Edits to a minibinder against an Acinetobacter GlcG/HbpS family protein

The target was a GlcG/HbpS family heme-binding protein from Acinetobacter.

Target sequence: MIGFEQSFELIHCAIKVAREEQFKPMAIVVVDTSGNIVCSGRDNGANFMRHEIAYGKAVAAIGMQTNTRQLVKKSQDMPVFFNSIATAIDKPFIPQTGAILICKEDDVIGAIGASGGTGDQDEMILVKAIEHLKLSWK

Starting binder sequence: MKLKLGDYELIYASYDKRRNTYIFAFRDKKNPDETYALFVPSSYAEVKMEDEGDTLKVYFYDKKGRFLSEFIVKR

This is the structural model for those sequences.
């Protein structure tokens, strides 16, 4: 399971990457394997909706055990099923690009989601942060 | 273990009792108008703050009481 120190460092690094790339202000959420928030970060200028979307993406990644990019088409193909999940769980659930699984030695230890830019930009800052910490993603 | 802030500095630390959440704000020393907030639920980590006037020491512990990390803020 992902720890606080790694979660902080991921958030810090991802915000730094987003600023260096001149992306829009980001919100970033790290969840554990149970979908509970470990910590979250919000760039100045990112509103509360950025947080809720990042959180919902992270929940979707950990709950479906895959990065959310892989969920976009599936959610379009099975809207009743995906909407049923969103209603059944007591957490936001947003199966859209911008969240990935955090892995250590093939074990999923958590998920991280971002919101602020495009889905590709949101995902890119997370991938770079994970690789900077020498972790894996999927 | 010490958290790596690089060119950022901690400018604010508090506890929100309504949300049961520790709130930190960081500022980029190279671009002082650039800040971000970090939110840590107290259900995930215990935070101890020691205010020594010109410094604030922040310590992080897991729920089992094991020391995780620290950082020091100059005021």
């Amino acid at each position: 399971m992902i720890g606080f120190e790694q979660s902080f460092e991921l958030i810090h690094c991802a915000i730094k990457v987003a600023r260096e790339e001149q992306f829009k202000p980001m919100a970033i959420v790290v969840v554990d394997t149970s979908g509970n928030i470990v910590c979250s970060g919000r760039d100045n200028g990112a509103n509360f909706m950025r947080h809720e979307i990042a959180y919902g993406k992270a929940v979707a990644a950990i709950g479906m055990q895959t990065n959310t990019r892989q969920l976009v088409k599936k959610s379009q193909d099975m809207p009743v099923f995906f909407n049923s999940i969103a209603t059944a769980i007591d957490k936001p659930f947003i199966p859209q690009t911008g969240a990935i699984l955090i892995c250590k030695e093939d074990d999923v230890i958590g998920a991280i989601g971002a919101s602020g830019g495009t889905g590709d930009q949101d995902e890119m800052i997370l991938v770079k942060a994970i690789e900077h910490l020498k972790l894996s993603w999927k | 273990m010490k958290l790596k802030l690089g060119d950022y500095e901690l400018i604010y630390a508090s506890y929100d009792k309504r949300r049961n959440t520790y709130i930190f704000a960081f500022r980029d020393k190279k671009n002082p108008d650039e800040t971000y907030a970090l939110f840590v639920p107290s259900s995930y980590a215990e935070v101890k703050m020691e205010d020594e006037g010109d410094t604030l020491k922040v310590y992080f512990y897991d729920k089992k009481g094991r020391f995780l990390s620290e950082f020091i803020v100059k005021r």

All structures and binding outcomes described here were computed, and none was measured experimentally.

1. Under p.Tyr36Leu, the binder's predicted affinity moved downward. Tyr36, on the binder's third strand, had hydrogen-bonded to target His12 and lain against both His12 and Ile15. Leucine kept only the Ile15 contact, and binder Leu5 also lost its backbone hydrogen bond to His12. A new salt bridge from binder Asp28 to target Arg19 apparently could not replace the ring and hydroxyl. The starting design remained the incumbent.

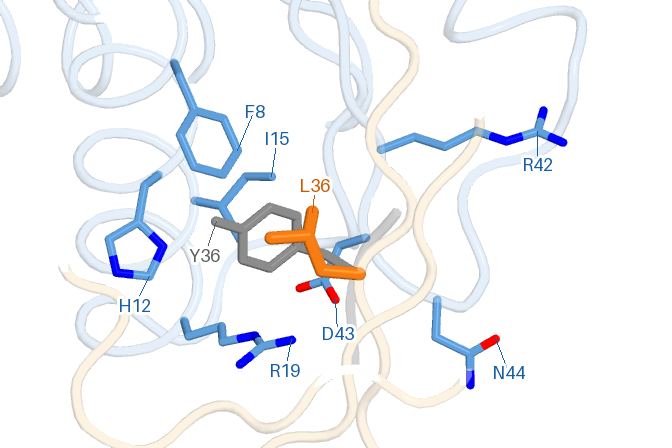
The p.Tyr36Leu site near target His12, Ile15 and Arg19, with the old side chain gray, the new one orange and target residues blue. Throughout, dashed lines are the polar contacts of just the one model drawn; some don't hold up in repeat predictions, and the text doesn't count them.

2. The candidate bearing p.Met1Val + p.Leu5Met + p.Phe60Leu was predicted to engage the target far less tightly than the incumbent. Binder Met1, Leu5 and Phe60 had rested on target Glu5, Phe8 and Phe4, respectively, all on one helix. The candidate could not be placed reliably, so its contacts were unknown and no single edit could be blamed. It was dropped.

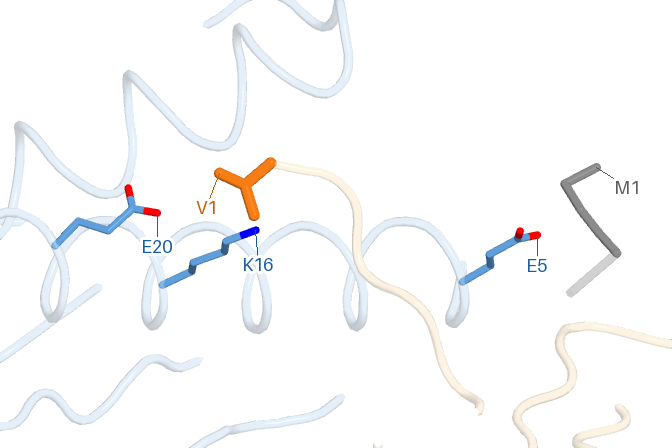
The p.Met1Val site, overlaid on the earlier design's pose, with target Glu5, Lys16 and Glu20.

3. With the incumbent as baseline, p.Glu34Asp + p.Tyr44Arg raised predicted affinity. On the third strand, binder Asp34 stayed against target Arg19 and added a salt bridge to it. In the loop after that strand, binder Tyr44 had touched target Asp32 and Val38 and hydrogen-bonded to the Ile2 backbone. Arginine kept the Val38 contact, formed a salt bridge with Asp32 and bonded instead to the backbone of Asn36 and Ile37. Either new charge pair might have helped, and both edits were carried forward.

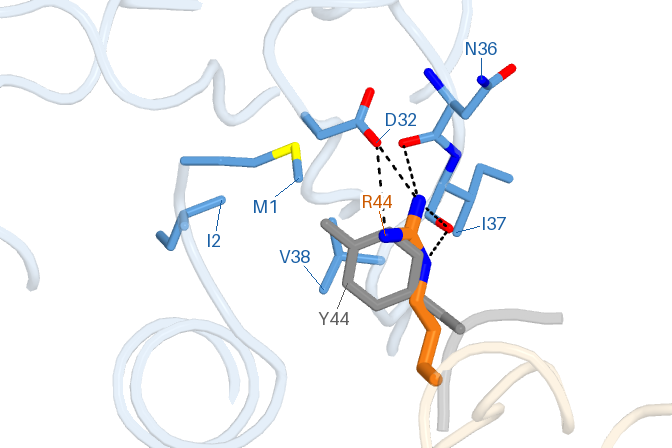
The p.Tyr44Arg site with target Ile2, Asp32, Asn36, Ile37 and Val38.

4. For p.Thr35Asn + p.Leu38Phe + p.Glu46Asp, the model expected binding to rise. Binder Asn35 preserved the backbone hydrogen bonds to target Arg19 and Asn44 and also nestled against the latter. Further along the third strand, Phe38 kept leucine's contacts with target Phe8 and Cys39 but exchanged Ile11 for Phe4, placing a ring against two target rings. Binder residue 46 had no lasting contact in either form. All three edits entered the incumbent, their separate contributions unresolved.

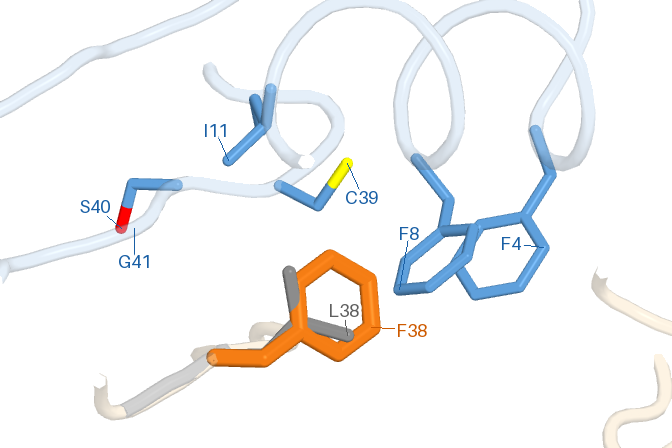
The p.Leu38Phe site with target Phe4, Phe8, Ile11 and Cys39.

5. The edit p.Phe38Ile was flagged for a large predicted loss of affinity. Isoleucine touched target Phe8 and Ile11 but no longer reached Phe4 or Cys39, and binder Leu5 shifted from target Phe8 to His12. Hydrophobicity alone thus seemed insufficient: a smaller, β-branched side chain probably could not span this patch as the ring did. Phe38 was retained.

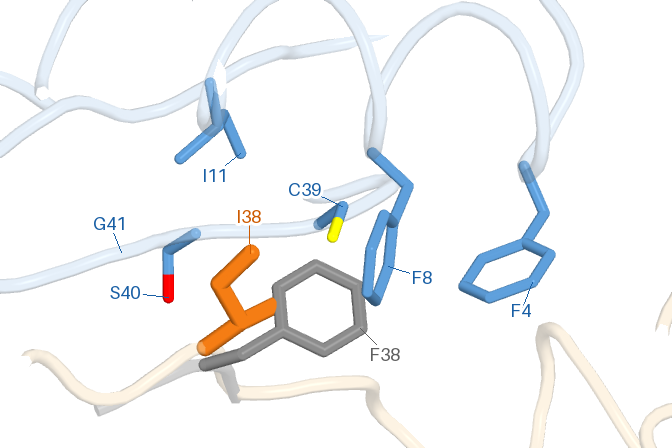
The p.Phe38Ile site with target Phe4, Phe8, Ile11 and Cys39.

6. With p.Asp34Tyr + p.Tyr36Leu + p.Arg44Tyr, the modelled interaction was severely undermined. Binder Tyr34 still lay against target Arg19, but Leu36 again gave up His12. Binder Tyr44 offered target Asp32 only a neutral hydrogen bond in place of the salt bridge, and the unedited Phe38 lost target Phe4 and Cys39. The leucine had already been unfavorable alone, and the lost charge pair may have added to the cost. The candidate was discarded.

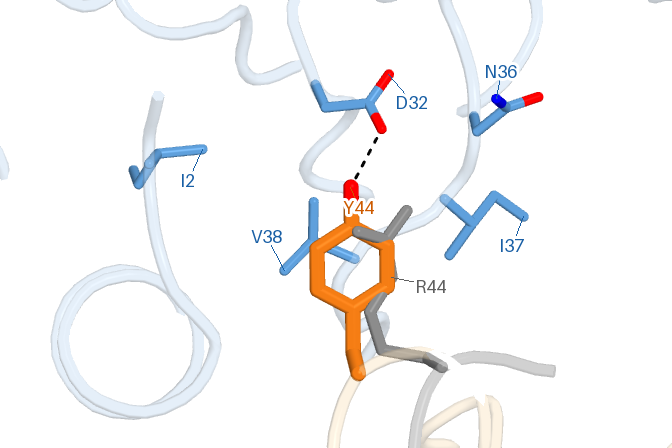
The p.Arg44Tyr site with target Asp32, Ile37 and Val38.

7. Under p.Asn35Thr, predicted affinity scarcely moved. Restoring threonine removed the packing against target Asn44 but left the backbone hydrogen bonds to Arg19 and Asn44 intact. This position therefore appeared to work mainly through its main chain, and the gain in candidate 4 probably arose from the other edits. The incumbent kept Asn35.

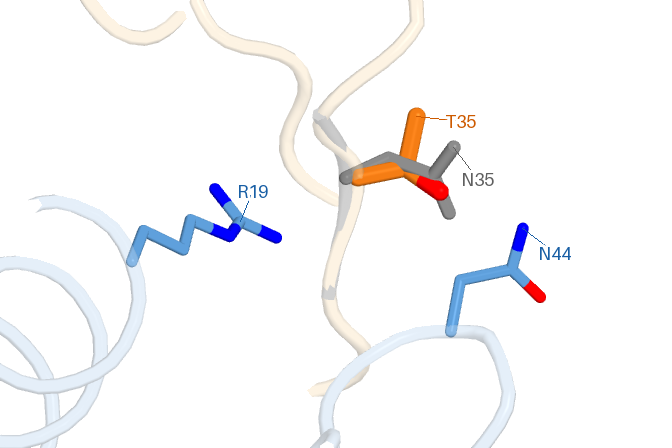
The p.Asn35Thr site with target Arg19 and Asn44.

8. The binder bearing p.Lys2Ser was predicted to engage the target more tightly than the incumbent. Both lysine and serine, in the binder's N-terminal loop, only grazed target Glu5. The difference appeared on the sixth strand, where binder Ser69 now touched Glu5 and hydrogen-bonded to it. The benefit may have been indirect, with the shorter side chain letting Glu5 settle against Ser69. The edit was adopted.

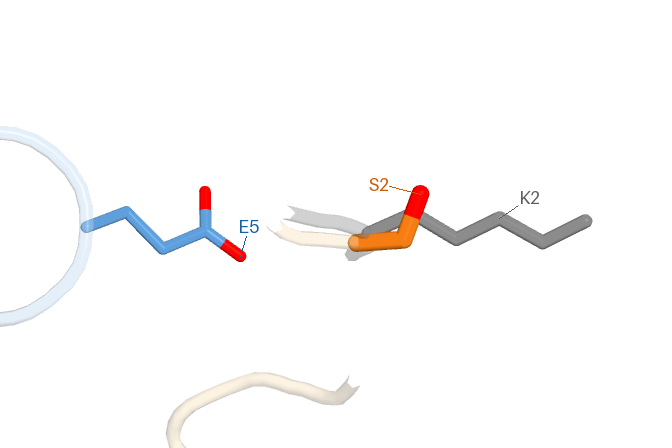
The p.Lys2Ser site with target Glu5.

9. Relative to the incumbent, p.Ser69Leu lowered predicted affinity. Leucine maintained contact with target Phe4 and Glu5 and extended it to Phe8, but had no hydroxyl to bond with Glu5. Binder Met1 also left Glu5. Extra nonpolar contact seemed a poor exchange for a small hydrogen-bond donor beside the carboxylate, and Ser69 stayed.

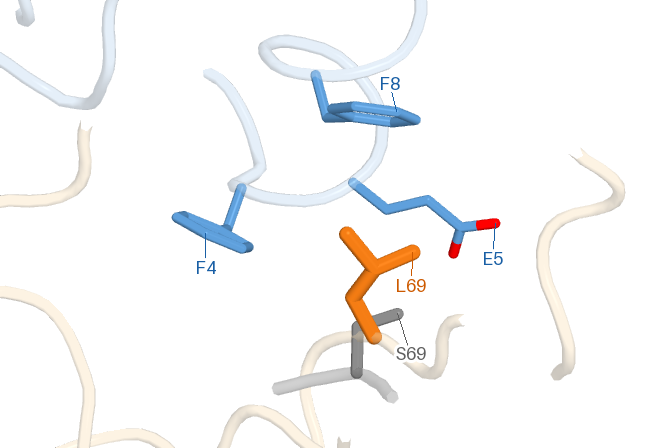
The p.Ser69Leu site with target Phe4, Glu5 and Phe8.

10. For p.Asp33Gly + p.Arg44Met, the model expected binding to fall. Binder loop residue 33 was only marginally in contact with target Asn44, before and after. Binder Met44 lay along target Asn36, Ile37 and Val38, but could make neither arginine's salt bridge to Asp32 nor its hydrogen bond to the Ile37 backbone. Those losses were the likelier cause, although added flexibility from glycine could not be excluded. Neither edit was kept.

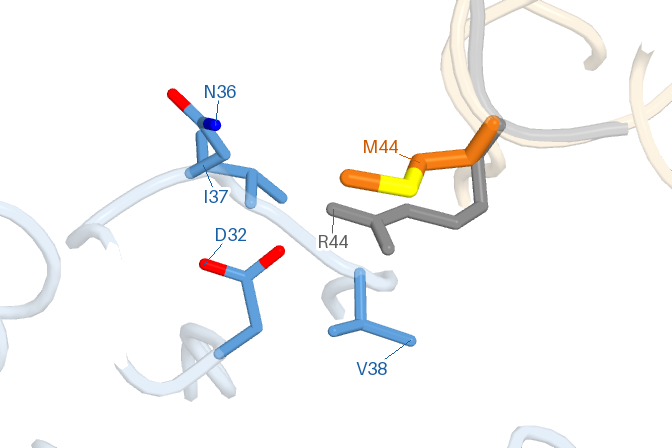
The p.Arg44Met site with target Asp32, Asn36, Ile37 and Val38.

11. The edit p.Leu3Tyr drew a prediction of a large affinity loss. Like leucine, tyrosine in this binder loop rested on target Glu5 and Phe8, and it added a hydrogen bond to the Glu5 backbone. However, binder Ser69 lost both its packing and its hydrogen bond with Glu5. The bulkier ring may have disturbed that neighboring arrangement. Leu3 was retained.

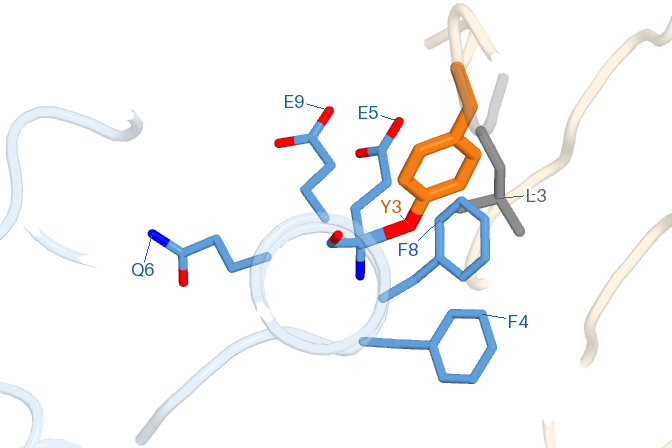
The p.Leu3Tyr site with target Phe4, Glu5 and Phe8.

12. Owing to p.Leu5Asp + p.Asp33Tyr + p.Asn35Asp, the predicted interaction was greatly weakened. Binder Asp5 lost leucine's contacts with target Phe8 and His12, Tyr33 found no stable partner, and Asp35 lost its backbone pairing with target Asn44. The hydrogen bond from binder Ser69 to target Glu5 also disappeared. A carboxylate is poorly suited to covering a phenyl ring, but its effect could not be separated from the others. The candidate was set aside.

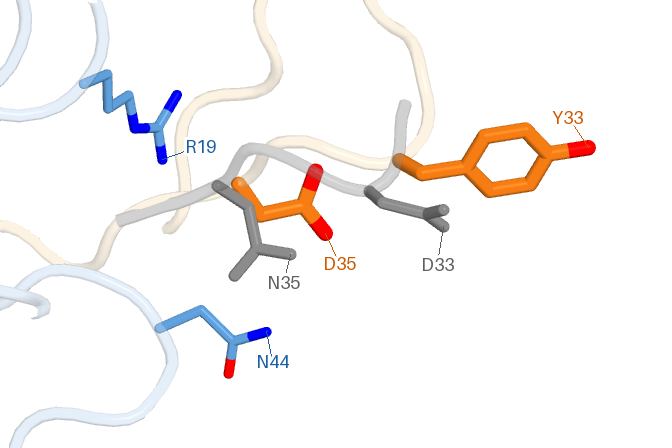
The p.Asn35Asp and p.Asp33Tyr sites with target Arg19 and Asn44.

13. Under p.Leu5Ile + p.Phe39Trp, predicted affinity moved sharply downward. Binder Ile5 still touched target Phe8 but lacked the backbone hydrogen bond to His12. On the third strand, Trp39 kept the backbone pairing with target Ser40 and the contact with Arg42, and added Gly41. Elsewhere, binder Pro41 left target Ile37, and Ser69 lost its bond to target Glu5. Either the new branching or the larger ring might have shifted the fit, and the incumbent stood.

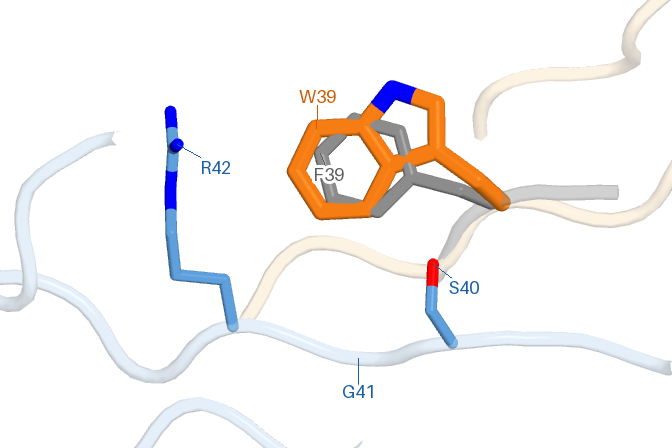
The p.Phe39Trp site with target Ser40, Gly41 and Arg42.

14. The binder bearing p.Ser69Arg was expected to engage the target much less tightly than the incumbent. Although arginine could in principle have paired with target Glu5, it made no persistent contact, forfeiting serine's interactions with both Glu5 and Phe4. Together with the leucine result, this suggested that the position favored a short polar side chain. Ser69 was again kept.

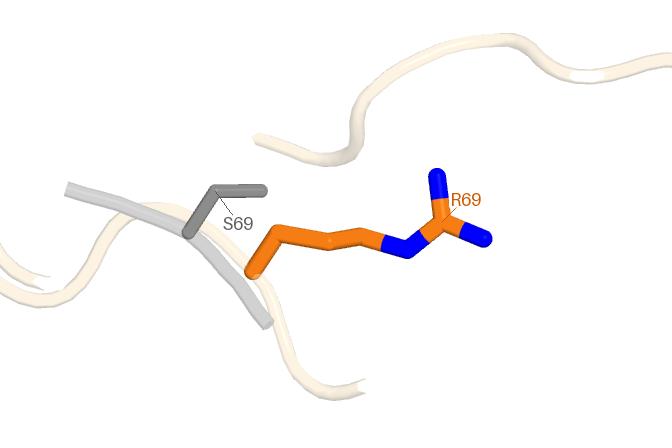
The p.Ser69Arg site, with the old binder overlaid on the new pose and no target residue near enough to draw.

15. Against the same baseline, p.Leu5Ile + p.Tyr8Lys + p.Pro41Glu greatly lowered predicted affinity. Binder Leu5 had covered target Phe8, Tyr8 on the first strand had lain against His12 and Lys16, and Pro41 had touched Ile37. No dependable pose emerged. Repulsion between the new lysine and target Lys16 was conceivable, but the cause remained undetermined, and the candidate was dropped.

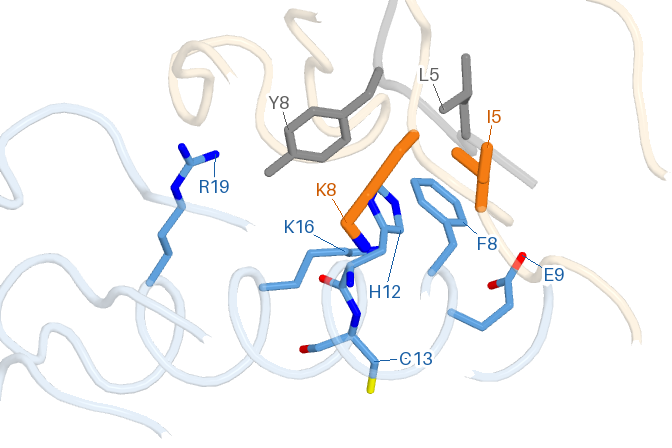
The p.Tyr8Lys and p.Leu5Ile sites, overlaid on the earlier design's pose, with target Phe8, His12 and Lys16.

16. For p.Phe26Tyr, the model expected binding to fall steeply. The ring, on the binder's second strand, stayed against target Phe8, but its new hydroxyl gained no hydrogen bond to the target, and binder Ser69 lost hold of target Glu5. A polar group may have been unwelcome in this hydrophobic cluster, though the contacts only partly explained so large an effect. Phe26 remained.

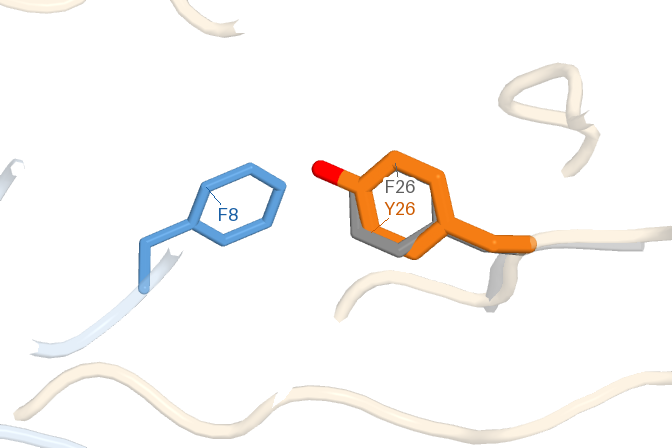
The p.Phe26Tyr site with target Phe8.

17. The edit p.Asp34Tyr was flagged as having little predicted effect on affinity. Both side chains lay against target Arg19, and aspartate's earlier salt bridge was absent from the incumbent's model at this stage. The position seemed tolerant, which pointed to binder residues 36 and 44 as the likelier sources of the loss in candidate 6. Asp34 was kept.

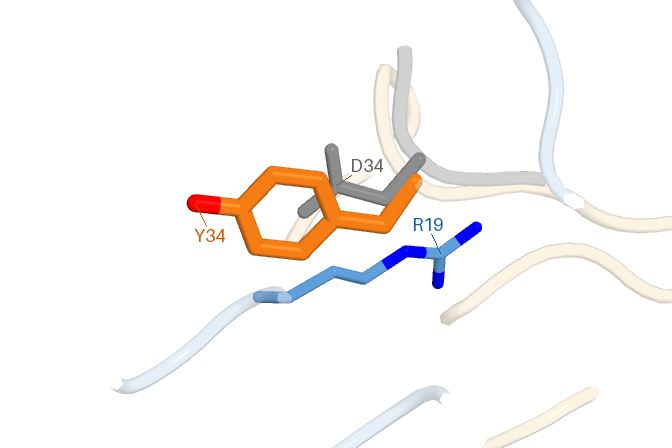
The p.Asp34Tyr site with target Arg19.

18. With p.Lys4Glu, the modelled interaction was undermined. This binder loop residue only brushed target Phe8, Glu9 and His12 in either form, so the contacts offered no explanation. Charge reversal near target Glu9 might have turned a loose attraction into repulsion. Lys4 was retained.

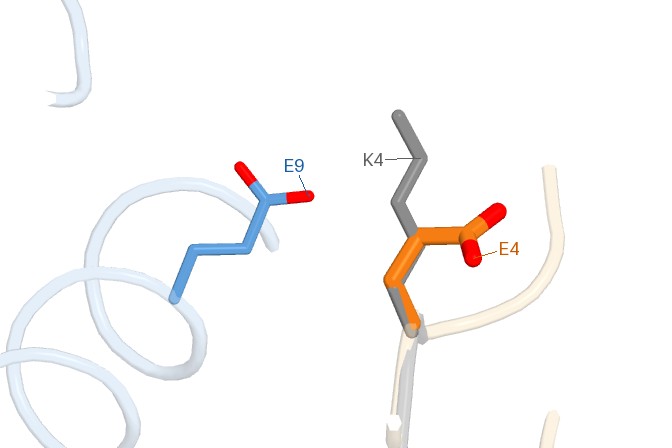
The p.Lys4Glu site with target Glu9.

19. Under p.Met1Gly, predicted affinity moved upward. Methionine had rested on target Glu5, which glycine hardly reached, but binder Leu3 gained a contact with target Phe4. Removing the terminal side chain may have let the loop sit more snugly on the helix. The edit was adopted.

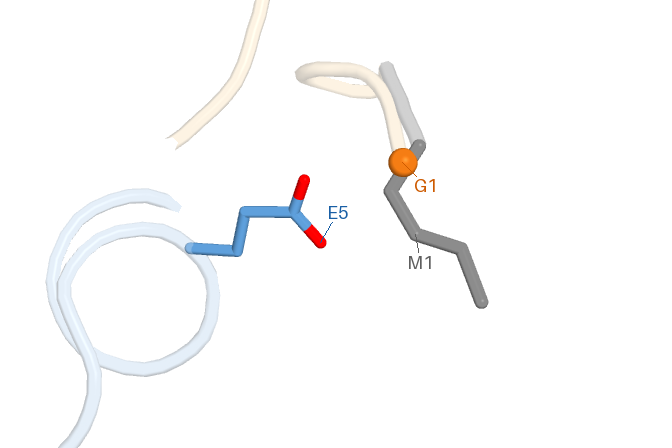
The p.Met1Gly site with target Glu5.

Candidate 19 was the best design overall, with a confidently modelled interface and predicted binding far stronger than that of the starting binder. It carried p.Met1Gly + p.Lys2Ser + p.Glu34Asp + p.Thr35Asn + p.Leu38Phe + p.Tyr44Arg + p.Glu46Asp.

Final binder sequence: GSLKLGDYELIYASYDKRRNTYIFAFRDKKNPDDNYAFFVPSSRADVKMEDEGDTLKVYFYDKKGRFLSEFIVKR

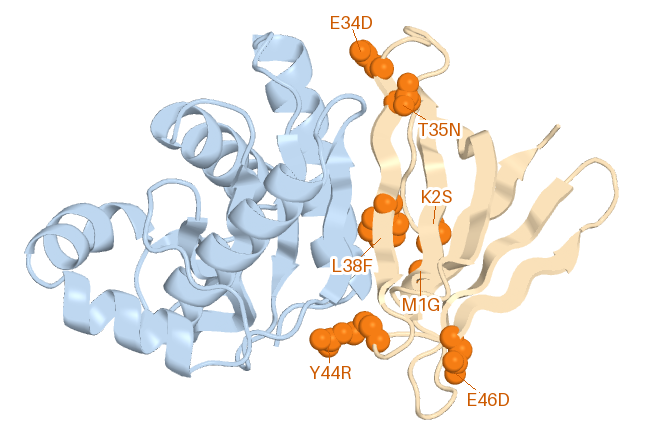
The final complex, with the target pale blue, the binder pale orange and side chains that differ from the start shown as orange spheres.

Overall, the predictions favored a binder that paired its third strand with the target backbone, through binder residues 35, 37 and 39, while covering target Phe4 and Phe8 with nonpolar side chains. Phe38 touched both rings, supported by binder Leu3, Leu5, Phe26, Val40, Phe60 and Leu68. Around that core, the models favored tyrosine at binder position 36 for target His12, arginine at 44 for target Asp32 and the nearby backbone, and serine at 69 for target Glu5. Small residues were preferred at binder positions 1 and 2, whereas 34 and 35 tolerated the substitutions tested singly.

The predictions argued against aliphatic replacements for binder Tyr36 or Phe38, tyrosine at 3 or 26, glutamate at 4, larger side chains at 69 and, less conclusively, neutral residues at 44. Several disfavored edits added contacts of their own, so the predicted benefit of a new contact seemed to depend on preserving those around it.